Nanobody variants against a 2Fe-2S ferredoxin-type domain-containing protein

The site on this 2Fe-2S ferredoxin-type domain-containing protein is largely polar, with a few hydrophobic side chains scattered among threonines, acidic loop residues and exposed backbone. A binder has to cover that surface while making up for the hydrogen bonds to water that it displaces. All structures and effects here come from comparing computed models of the interface, and none is measured.

Target sequence: MAKITYLHPNGTATVVDVQAPNTVMRGAKLNNIDGIEAQCGGSAQCGTCHVYVDEQSTVPLPPMDSVEDDVLYGTACPRRESSRLSCQLPVTEELDGLVVHLPEAQS

Starting nanobody: EVQLLESGGGLVQPGGSLRLSCAASGFTFSEYFMSWVRQAPGKGPEWVSGILPENDYPYYARSVEGRFTISRDNSKNTLYLQMNSLRAEDTAVYYCAKQKEEVTGYPEDGFDHRGQGTLVTVSS

Folding the sequences together gives this model.
Amino acid sequence: MAKITYLHPNGTATVVDVQAPNTVMRGAKLNNIDGIEAQCGGSAQCGTCHVYVDEQSTVPLPPMDSVEDDVLYGTACPRRESSRLSCQLPVTEELDGLVVHLPEAQS
Amino acid sequence: EVQLLESGGGLVQPGGSLRLSCAASGFTFSEYFMSWVRQAPGKGPEWVSGILPENDYPYYARSVEGRFTISRDNSKNTLYLQMNSLRAEDTAVYYCAKQKEEVTGYPEDGFDHRGQGTLVTVSS
Repeated sequence: MAKITYLHPNGTATVVDVQAPNTVMRGAKLNNIDGIEAQCGGSAQCGTCHVYVDEQSTVPLPPMDSVEDDVLYGTACPRRESSRLSCQLPVTEELDGLVVHLPEAQS
Repeated sequence: EVQLLESGGGLVQPGGSLRLSCAASGFTFSEYFMSWVRQAPGKGPEWVSGILPENDYPYYARSVEGRFTISRDNSKNTLYLQMNSLRAEDTAVYYCAKQKEEVTGYPEDGFDHRGQGTLVTVSS
């Protein structure tokens, strides 16, 4: 279980305890958090689960593979160095304290 | 009753610095997410920065990251915003805002209180 903070574009924060094997994307969906569409259901094909990992976060993240990297070029909001697909972030105890910013749009 | 009172605004030249304060009362200050929100003339409100309750983790809008620092002193029930490298586009009324205790789903109205604001004008 890990505590994940979802920061909305208006600055409000929603903190959720997410259990493995859920992803950061799934944690948002199960808790009705707006800002992640996940149109492809988390298969890393559509880019609608885009988040920006907070620049000050020290939480270690799984490495990005080439499929995620390619999809991030097609997201509705601009890709940044902090961009990840939240469906590619499986929750483990090592992700406890992760902070992500939800983009203004996913499509 | 929740009360939030901002101070520290003023006129400053581009590149200058200001420190804003927000005195809070009427709630358990340390337990709530707190934010600074600004509103430029003729614009809608823009969130600037926030701070988490448990570990005082600061987070920022991209437009101010690296230039502004949010902090709070729970012993004084006071929220701060240190603003450095100010630019003309930072000109706005700055409000201290308290987040609702529980925010889920669509957070359109996630803040339940804000103060009267303090004006920051960045101009040569």

Numbering is sequential along each chain and follows no antibody scheme. All mutations are in the nanobody, and target residues are identified as such. Each variant is made from the running best, initially the starting nanobody, and compared with it.

1. With leucine in place of Pro58 in CDR2, predicted affinity decreases. The proline only grazes target Gln56, yet the model cannot place the leucine variant reliably. So little contact hardly explains the loss; the rigid ring may instead help to position its neighbours, Tyr57 and Tyr59. Proline stays.

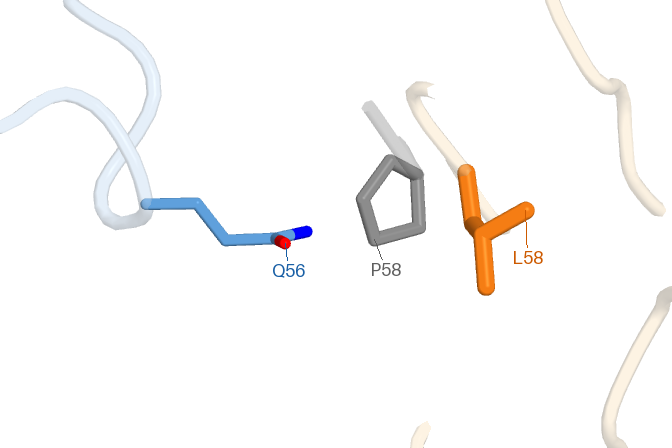
Leucine in place of Pro58 near target Gln56, with the old side chain gray, the new one orange and the target blue. Throughout, dashed lines are the polar contacts of just the one model drawn; the text counts only contacts that most of the models share.

2. This variant has tyrosine in place of Phe33 in CDR1 and glycine in place of Tyr57 in CDR2, and is predicted to bind worse. Phe33 rests on target Ala13 and Val15. Tyr57 hydrogen-bonds to target Asp54 and the backbone of target Ser57, and lies against target Asp54, Gln56 and Val99. Glycine has no side chain to do this work, but the new pose is uncertain and either mutation could contribute. Neither is kept.

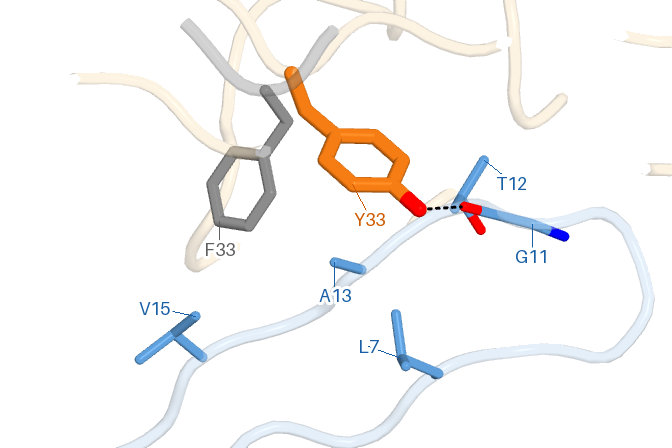
Tyrosine in place of Phe33, with target Leu7, Ala13 and Val15.

3. Tyrosine in place of Leu52 and aspartate in place of Tyr59, both in CDR2, make binding less likely by the model. Leu52 touches target Thr5, while Tyr59 covers target Leu7 and hydrogen-bonds to the backbone of target Gly11. No dependable arrangement emerges for the variant. Crowding at 52 or loss of the ring at 59 could be responsible, and both mutations are dropped.

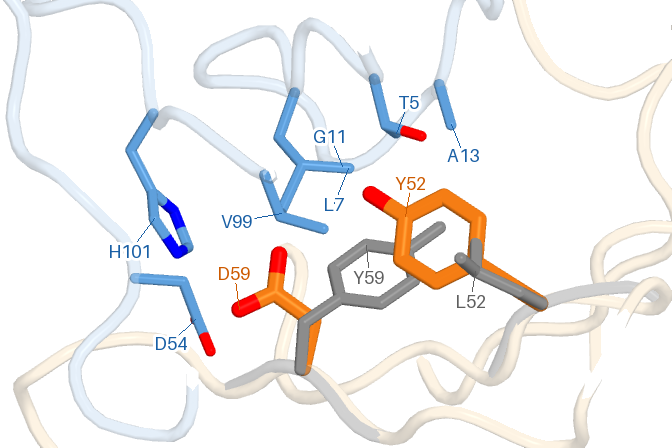
Tyrosine in place of Leu52 and aspartate in place of Tyr59, overlaid on the earlier pose near target Thr5, Leu7 and Gly11.

4. With asparagine in place of Tyr106 in CDR3, predicted affinity increases. The tyrosine lies against target Asp34, which the asparagine scarcely reaches, so the contacts do not explain the gain. A small amide may suit this polar loop better than a bulky ring. Asn106 is carried forward.

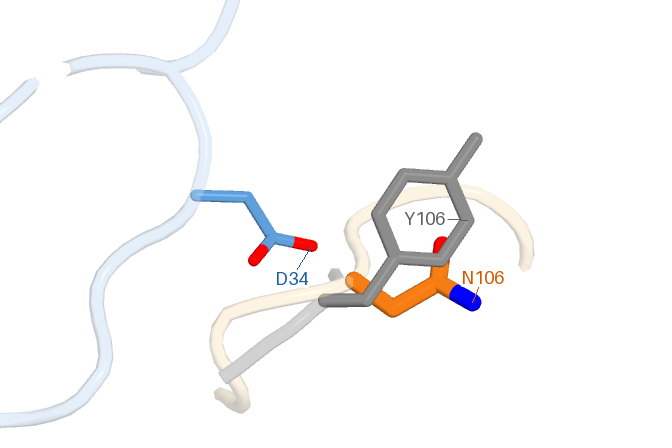
Asparagine in place of Tyr106, beside target Asp34.

5. Threonine in place of Phe33 comes with tyrosine in place of Phe111 in CDR3, and the modelled interface improves greatly. Thr33 gives up the contacts with target Ala13 and Val15. Whereas Phe111 touches target Gly11 and Thr12, Tyr111 lies against target Asn10 and Thr12 and hydrogen-bonds to the backbone of that asparagine. Elsewhere, Tyr59 settles against target Gly11, Glu65 meets target Glu55, and the Val103 backbone bonds to target Thr14. The added hydroxyl at 111 plausibly helps, though the smaller residue at 33 may also let the surfaces fit differently. Both mutations join the running best.

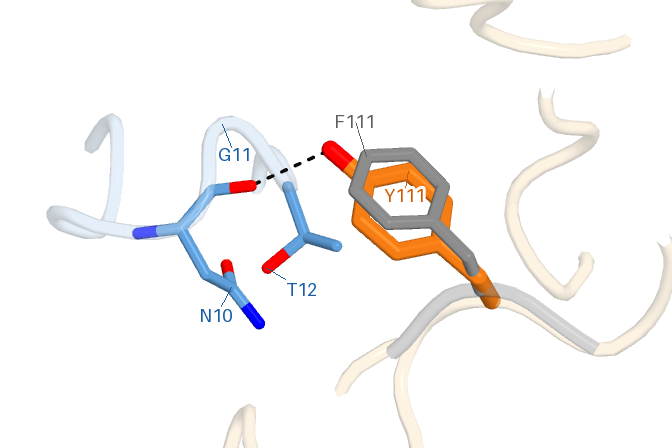
Tyrosine in place of Phe111, with target Asn10, Gly11 and Thr12.

6. With leucine in place of Tyr57 and tyrosine in place of Pro107 in CDR3, the nanobody is predicted to bind worse. Tyr107 keeps the proline's contact with target His8 and its backbone hydrogen bond to target Asn10, and spreads over target Pro9, Asn10 and Asp34. Leu57, however, loses the tyrosine's hydrogen bonds and merely brushes target Val99, and Leu52 leaves target Thr5. The CDR2 losses appear to outweigh the CDR3 gains, and the variant is set aside.

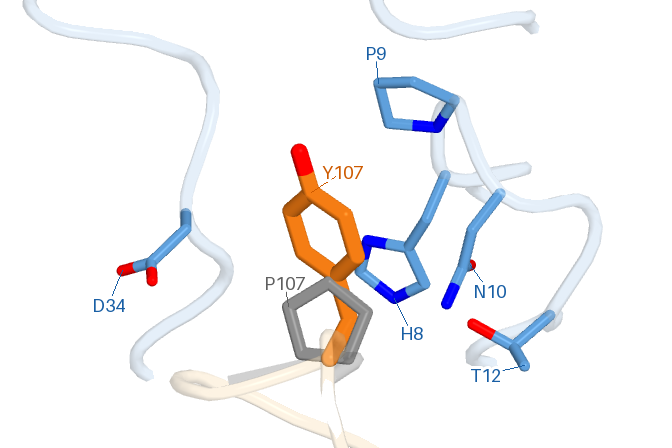
Tyrosine in place of Pro107, with target His8, Pro9, Asn10 and Asp34.

7. Arginine in place of Tyr59 decreases predicted affinity sharply. The tyrosine sits on target Leu7 and Gly11 and bonds to the glycine's backbone; with arginine, the model finds no convincing fit. Arginine can also donate hydrogen bonds, but a flexible, charged chain is probably a poor substitute for a flat ring over a leucine. Tyr59 stays.

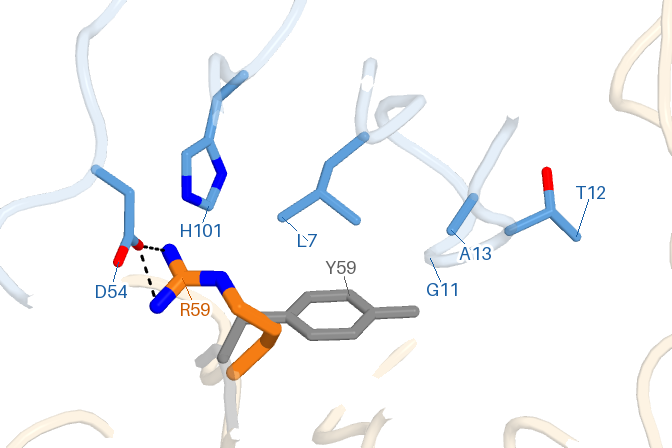
Arginine in place of Tyr59, with target Leu7, Gly11 and His101.

8. Given histidine in place of Tyr57 and alanine in place of Tyr59, the modelled interface deteriorates severely. The tyrosines together span the target from its Asp54 loop to its Leu7 and Gly11, and without them the pose is unresolved. Histidine's shorter reach and alanine's lack of a ring may both matter. The running best is unchanged.

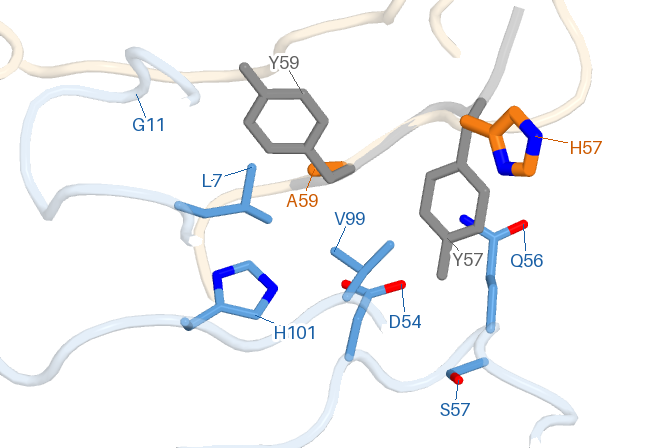
Histidine in place of Tyr57 and alanine in place of Tyr59, overlaid on the earlier pose near target Leu7, Gly11 and Asp54.

9. Glutamine in place of Ser35 in CDR1 and serine in place of Gly110 in CDR3 make binding much less likely by the model. Both positions gain contact: Gln35 hydrogen-bonds to the backbone of target Gly11, and Ser110 presses on target Thr12. But the bonds from Tyr111 to target Asn10 and from Val103 to target Thr14 disappear, as does the contact of Glu65 with target Glu55. Added bulk may push the surrounding interface out of register. Neither mutation is retained.

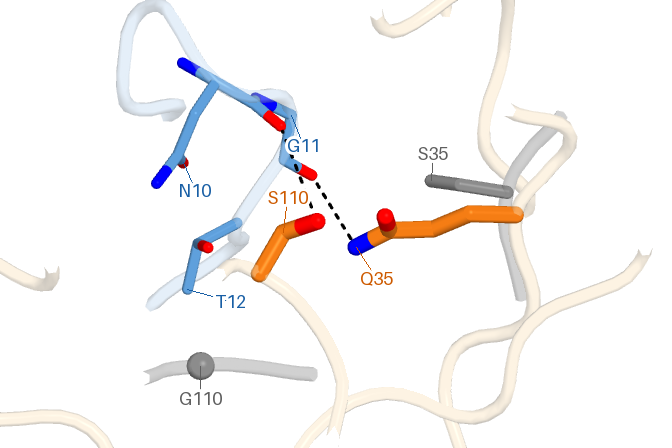
Glutamine in place of Ser35 and serine in place of Gly110, with target Asn10, Gly11 and Thr12.

10. This variant puts valine in place of both Tyr57 and Pro58, and is predicted to bind far worse. In the running best, Tyr57 bonds to target Asp54 and Ser57, and the Pro58 backbone bonds to target Gln56. The variant cannot be positioned with confidence. Valine's side chain forms no hydrogen bonds, and removing proline may also loosen CDR2. Both original residues remain.

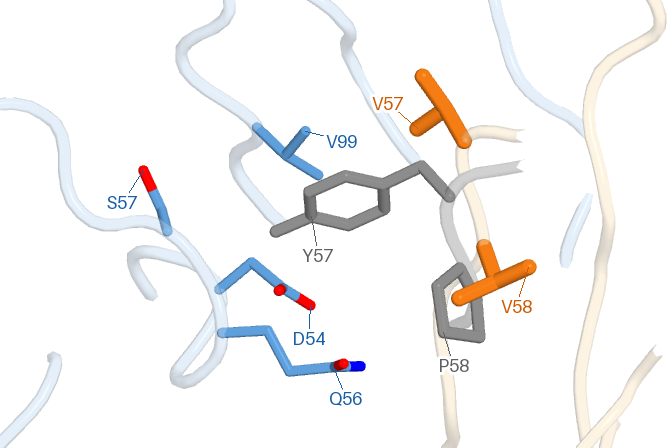
Valine in place of Tyr57 and Pro58, with target Asp54, Gln56, Ser57 and Val99.

11. With valine in place of Gln99 and tyrosine in place of Val103, both in CDR3, predicted affinity decreases steeply. Both positions still touch target Thr12, and Tyr103 adds hydrogen bonds to target His8 and Thr12. Lost are the bonds from Gln99 to the backbone of target Ala13 and from the Val103 backbone to target Thr14. The original bonds along this strand may be worth more than their replacements. The variant is dropped.

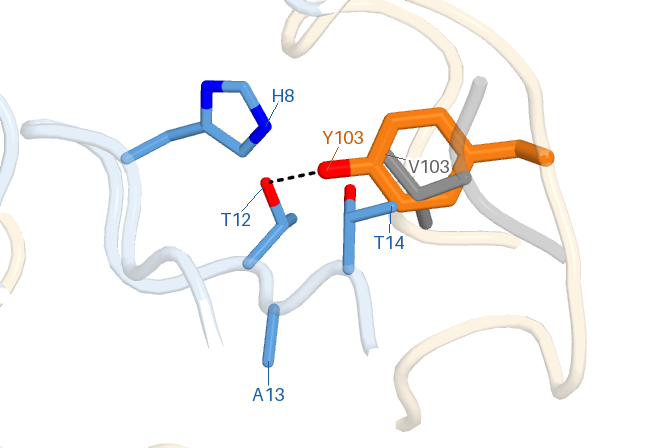
Tyrosine in place of Val103, with target His8, Thr12, Ala13 and Thr14.

12. Phenylalanine in place of Leu52 accompanies asparagine in place of Tyr57, and the modelled interface deteriorates greatly. No trustworthy pose shows the new contacts. Asparagine is probably too short to bridge target Asp54, Ser57 and Val99 as tyrosine does, and phenylalanine may crowd target Thr5. Neither is adopted.

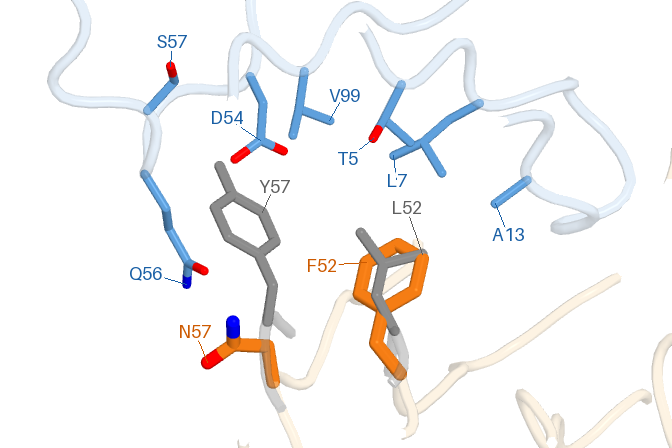
Phenylalanine in place of Leu52 and asparagine in place of Tyr57, with target Thr5, Asp54 and Val99.

13. With lysine in place of Tyr57 and alanine in place of Tyr111, the nanobody is far less likely to bind, by the model. This removes the rings that bond to target Asp54 and Asn10, and leaves the placement uncertain. Lysine could in principle pair with the aspartate, but any such attraction seems too little to offset the combined loss. Both tyrosines stay.

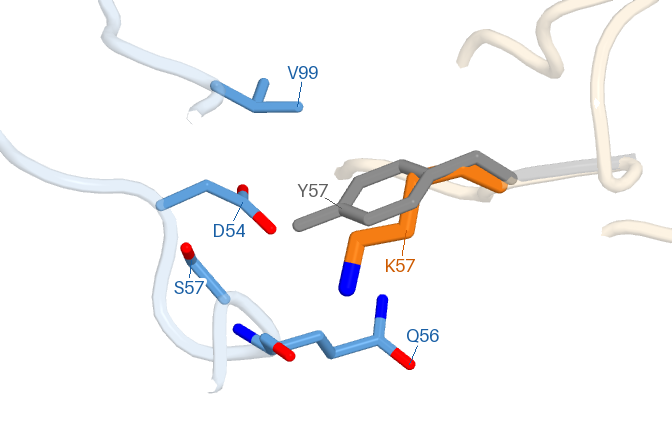
Lysine in place of Tyr57, overlaid on the earlier pose near target Asp54, Gln56, Ser57 and Val99.

14. This variant has lysine in place of Gly105 and aspartate in place of Pro107, both in CDR3, and is predicted to bind better. The backbone bonds from Gly105 to target Asn32 and Asp34 give way to Lys105 lying against that aspartate. Asp107 makes no lasting contact, surrendering the proline's hold on target His8 and Asn10. Neighbours take over: Thr104 pairs backbone to backbone with target Asp34, and Asn106 settles on target His8 and Pro9. The gain may come from this rearrangement of the loop, and neither mutation can be credited alone. Both are carried forward.

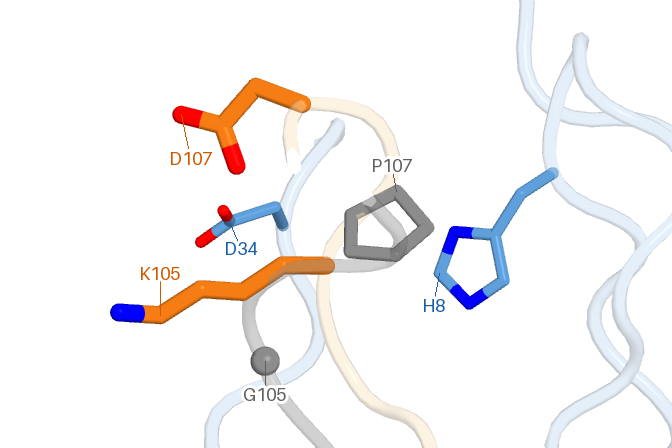
Lysine in place of Gly105 and aspartate in place of Pro107 near target His8 and Asp34, with the earlier binder overlaid on the variant's pose.

15. Threonine in place of Val103 and leucine in place of Lys105 decrease predicted affinity. Thr103 loses the valine's contacts with target Thr12 and Thr14, while Leu105 leaves target Asp34 and only skims target His8 and Thr14. The Thr104 bond to target Asp34 and the packing of Asn106 against target His8 and Pro9 also vanish, suggesting that the loop shifts as a unit. The running best stands.

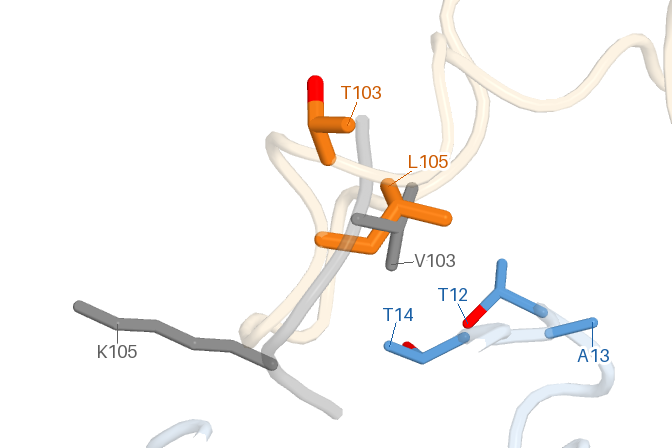
Threonine in place of Val103 and leucine in place of Lys105 near target Thr12, Ala13 and Thr14, with the earlier binder overlaid on the variant's pose.

16. With proline in place of Asn106 and phenylalanine in place of Tyr111, the modelled interface deteriorates sharply. Both original side chains hydrogen-bond to the backbone of target Asn10, which neither replacement can do, although the backbones of Pro106 and Glu108 now bond to that residue. Phe111 still touches target Thr12. Pro106 trades target His8 and Pro9 for target Asp34, which Lys105 releases. The missing side-chain bonds are a likely cause, and both mutations are discarded.

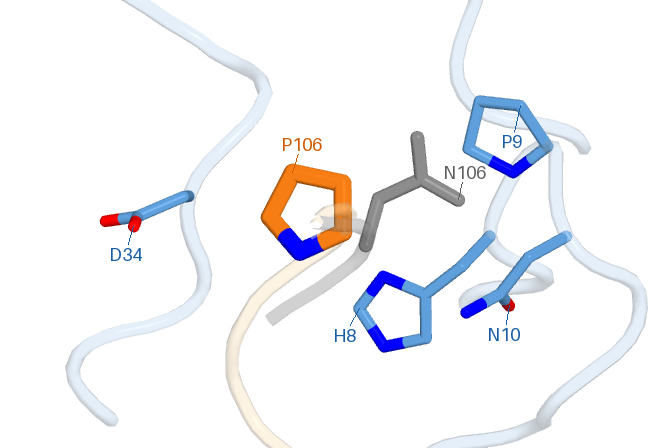
Proline in place of Asn106, with target His8, Pro9, Asn10 and Asp34.

17. Glycine in place of Glu54 in CDR2 leaves predicted affinity about the same. The glutamate hardly reaches target Lys3 and glycine makes no consistent contact, so this potential charge pair appears to contribute little. Glu54 is retained.

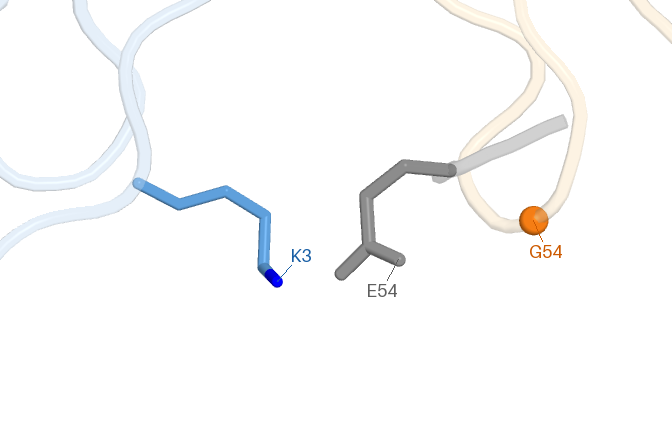
Glycine in place of Glu54, near target Lys3.

The overall best is variant 14, which carries Thr33, Lys105, Asn106, Asp107 and Tyr111. It is predicted to bind far better than the start, and confidence in its modelled interface is moderate.

Final nanobody: EVQLLESGGGLVQPGGSLRLSCAASGFTFSEYTMSWVRQAPGKGPEWVSGILPENDYPYYARSVEGRFTISRDNSKNTLYLQMNSLRAEDTAVYYCAKQKEEVTKNDEDGYDHRGQGTLVTVSS

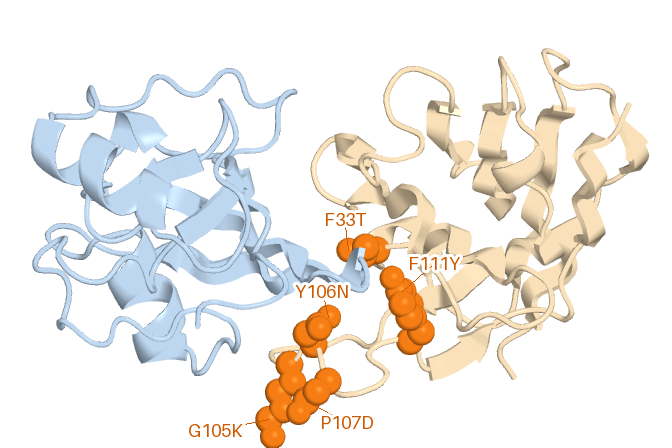
The final complex, with the target pale blue, the binder pale orange and the side chains that differ from the start as orange spheres.

Against this target, the predictions favor neutral side chains that both pack and hydrogen-bond, often to exposed backbone. In CDR2 that means Tyr57 against target Asp54, Ser57 and Val99, and Tyr59 over target Leu7 and Gly11. In CDR3 it means Asn106 and Tyr111 at the backbone of target Asn10, and Gln99 at that of target Ala13. The backbones of Val103 and Thr104 bond to target Thr14 and Asp34 respectively, with Lys105 resting on the latter. Leu52 on target Thr5 and framework Trp47 on target Asn10 and Gly11 add packing. Framework Arg62 sits close to the like charge of target Arg80, an untested contact.

The predictions disfavor replacing the tyrosines at 57, 59 or 111, replacing Pro58, or enlarging 35 and 110 together, though only 58 and 59 among these are tested alone. They favor smaller polar residues over the starting rings at 106 and, alongside Tyr111, at 33. Above all, they argue against gaining a local contact at the cost of hydrogen bonds along the target's Asn10 to Thr14 stretch or at its Asp54 loop, unless the neighbouring residues can compensate.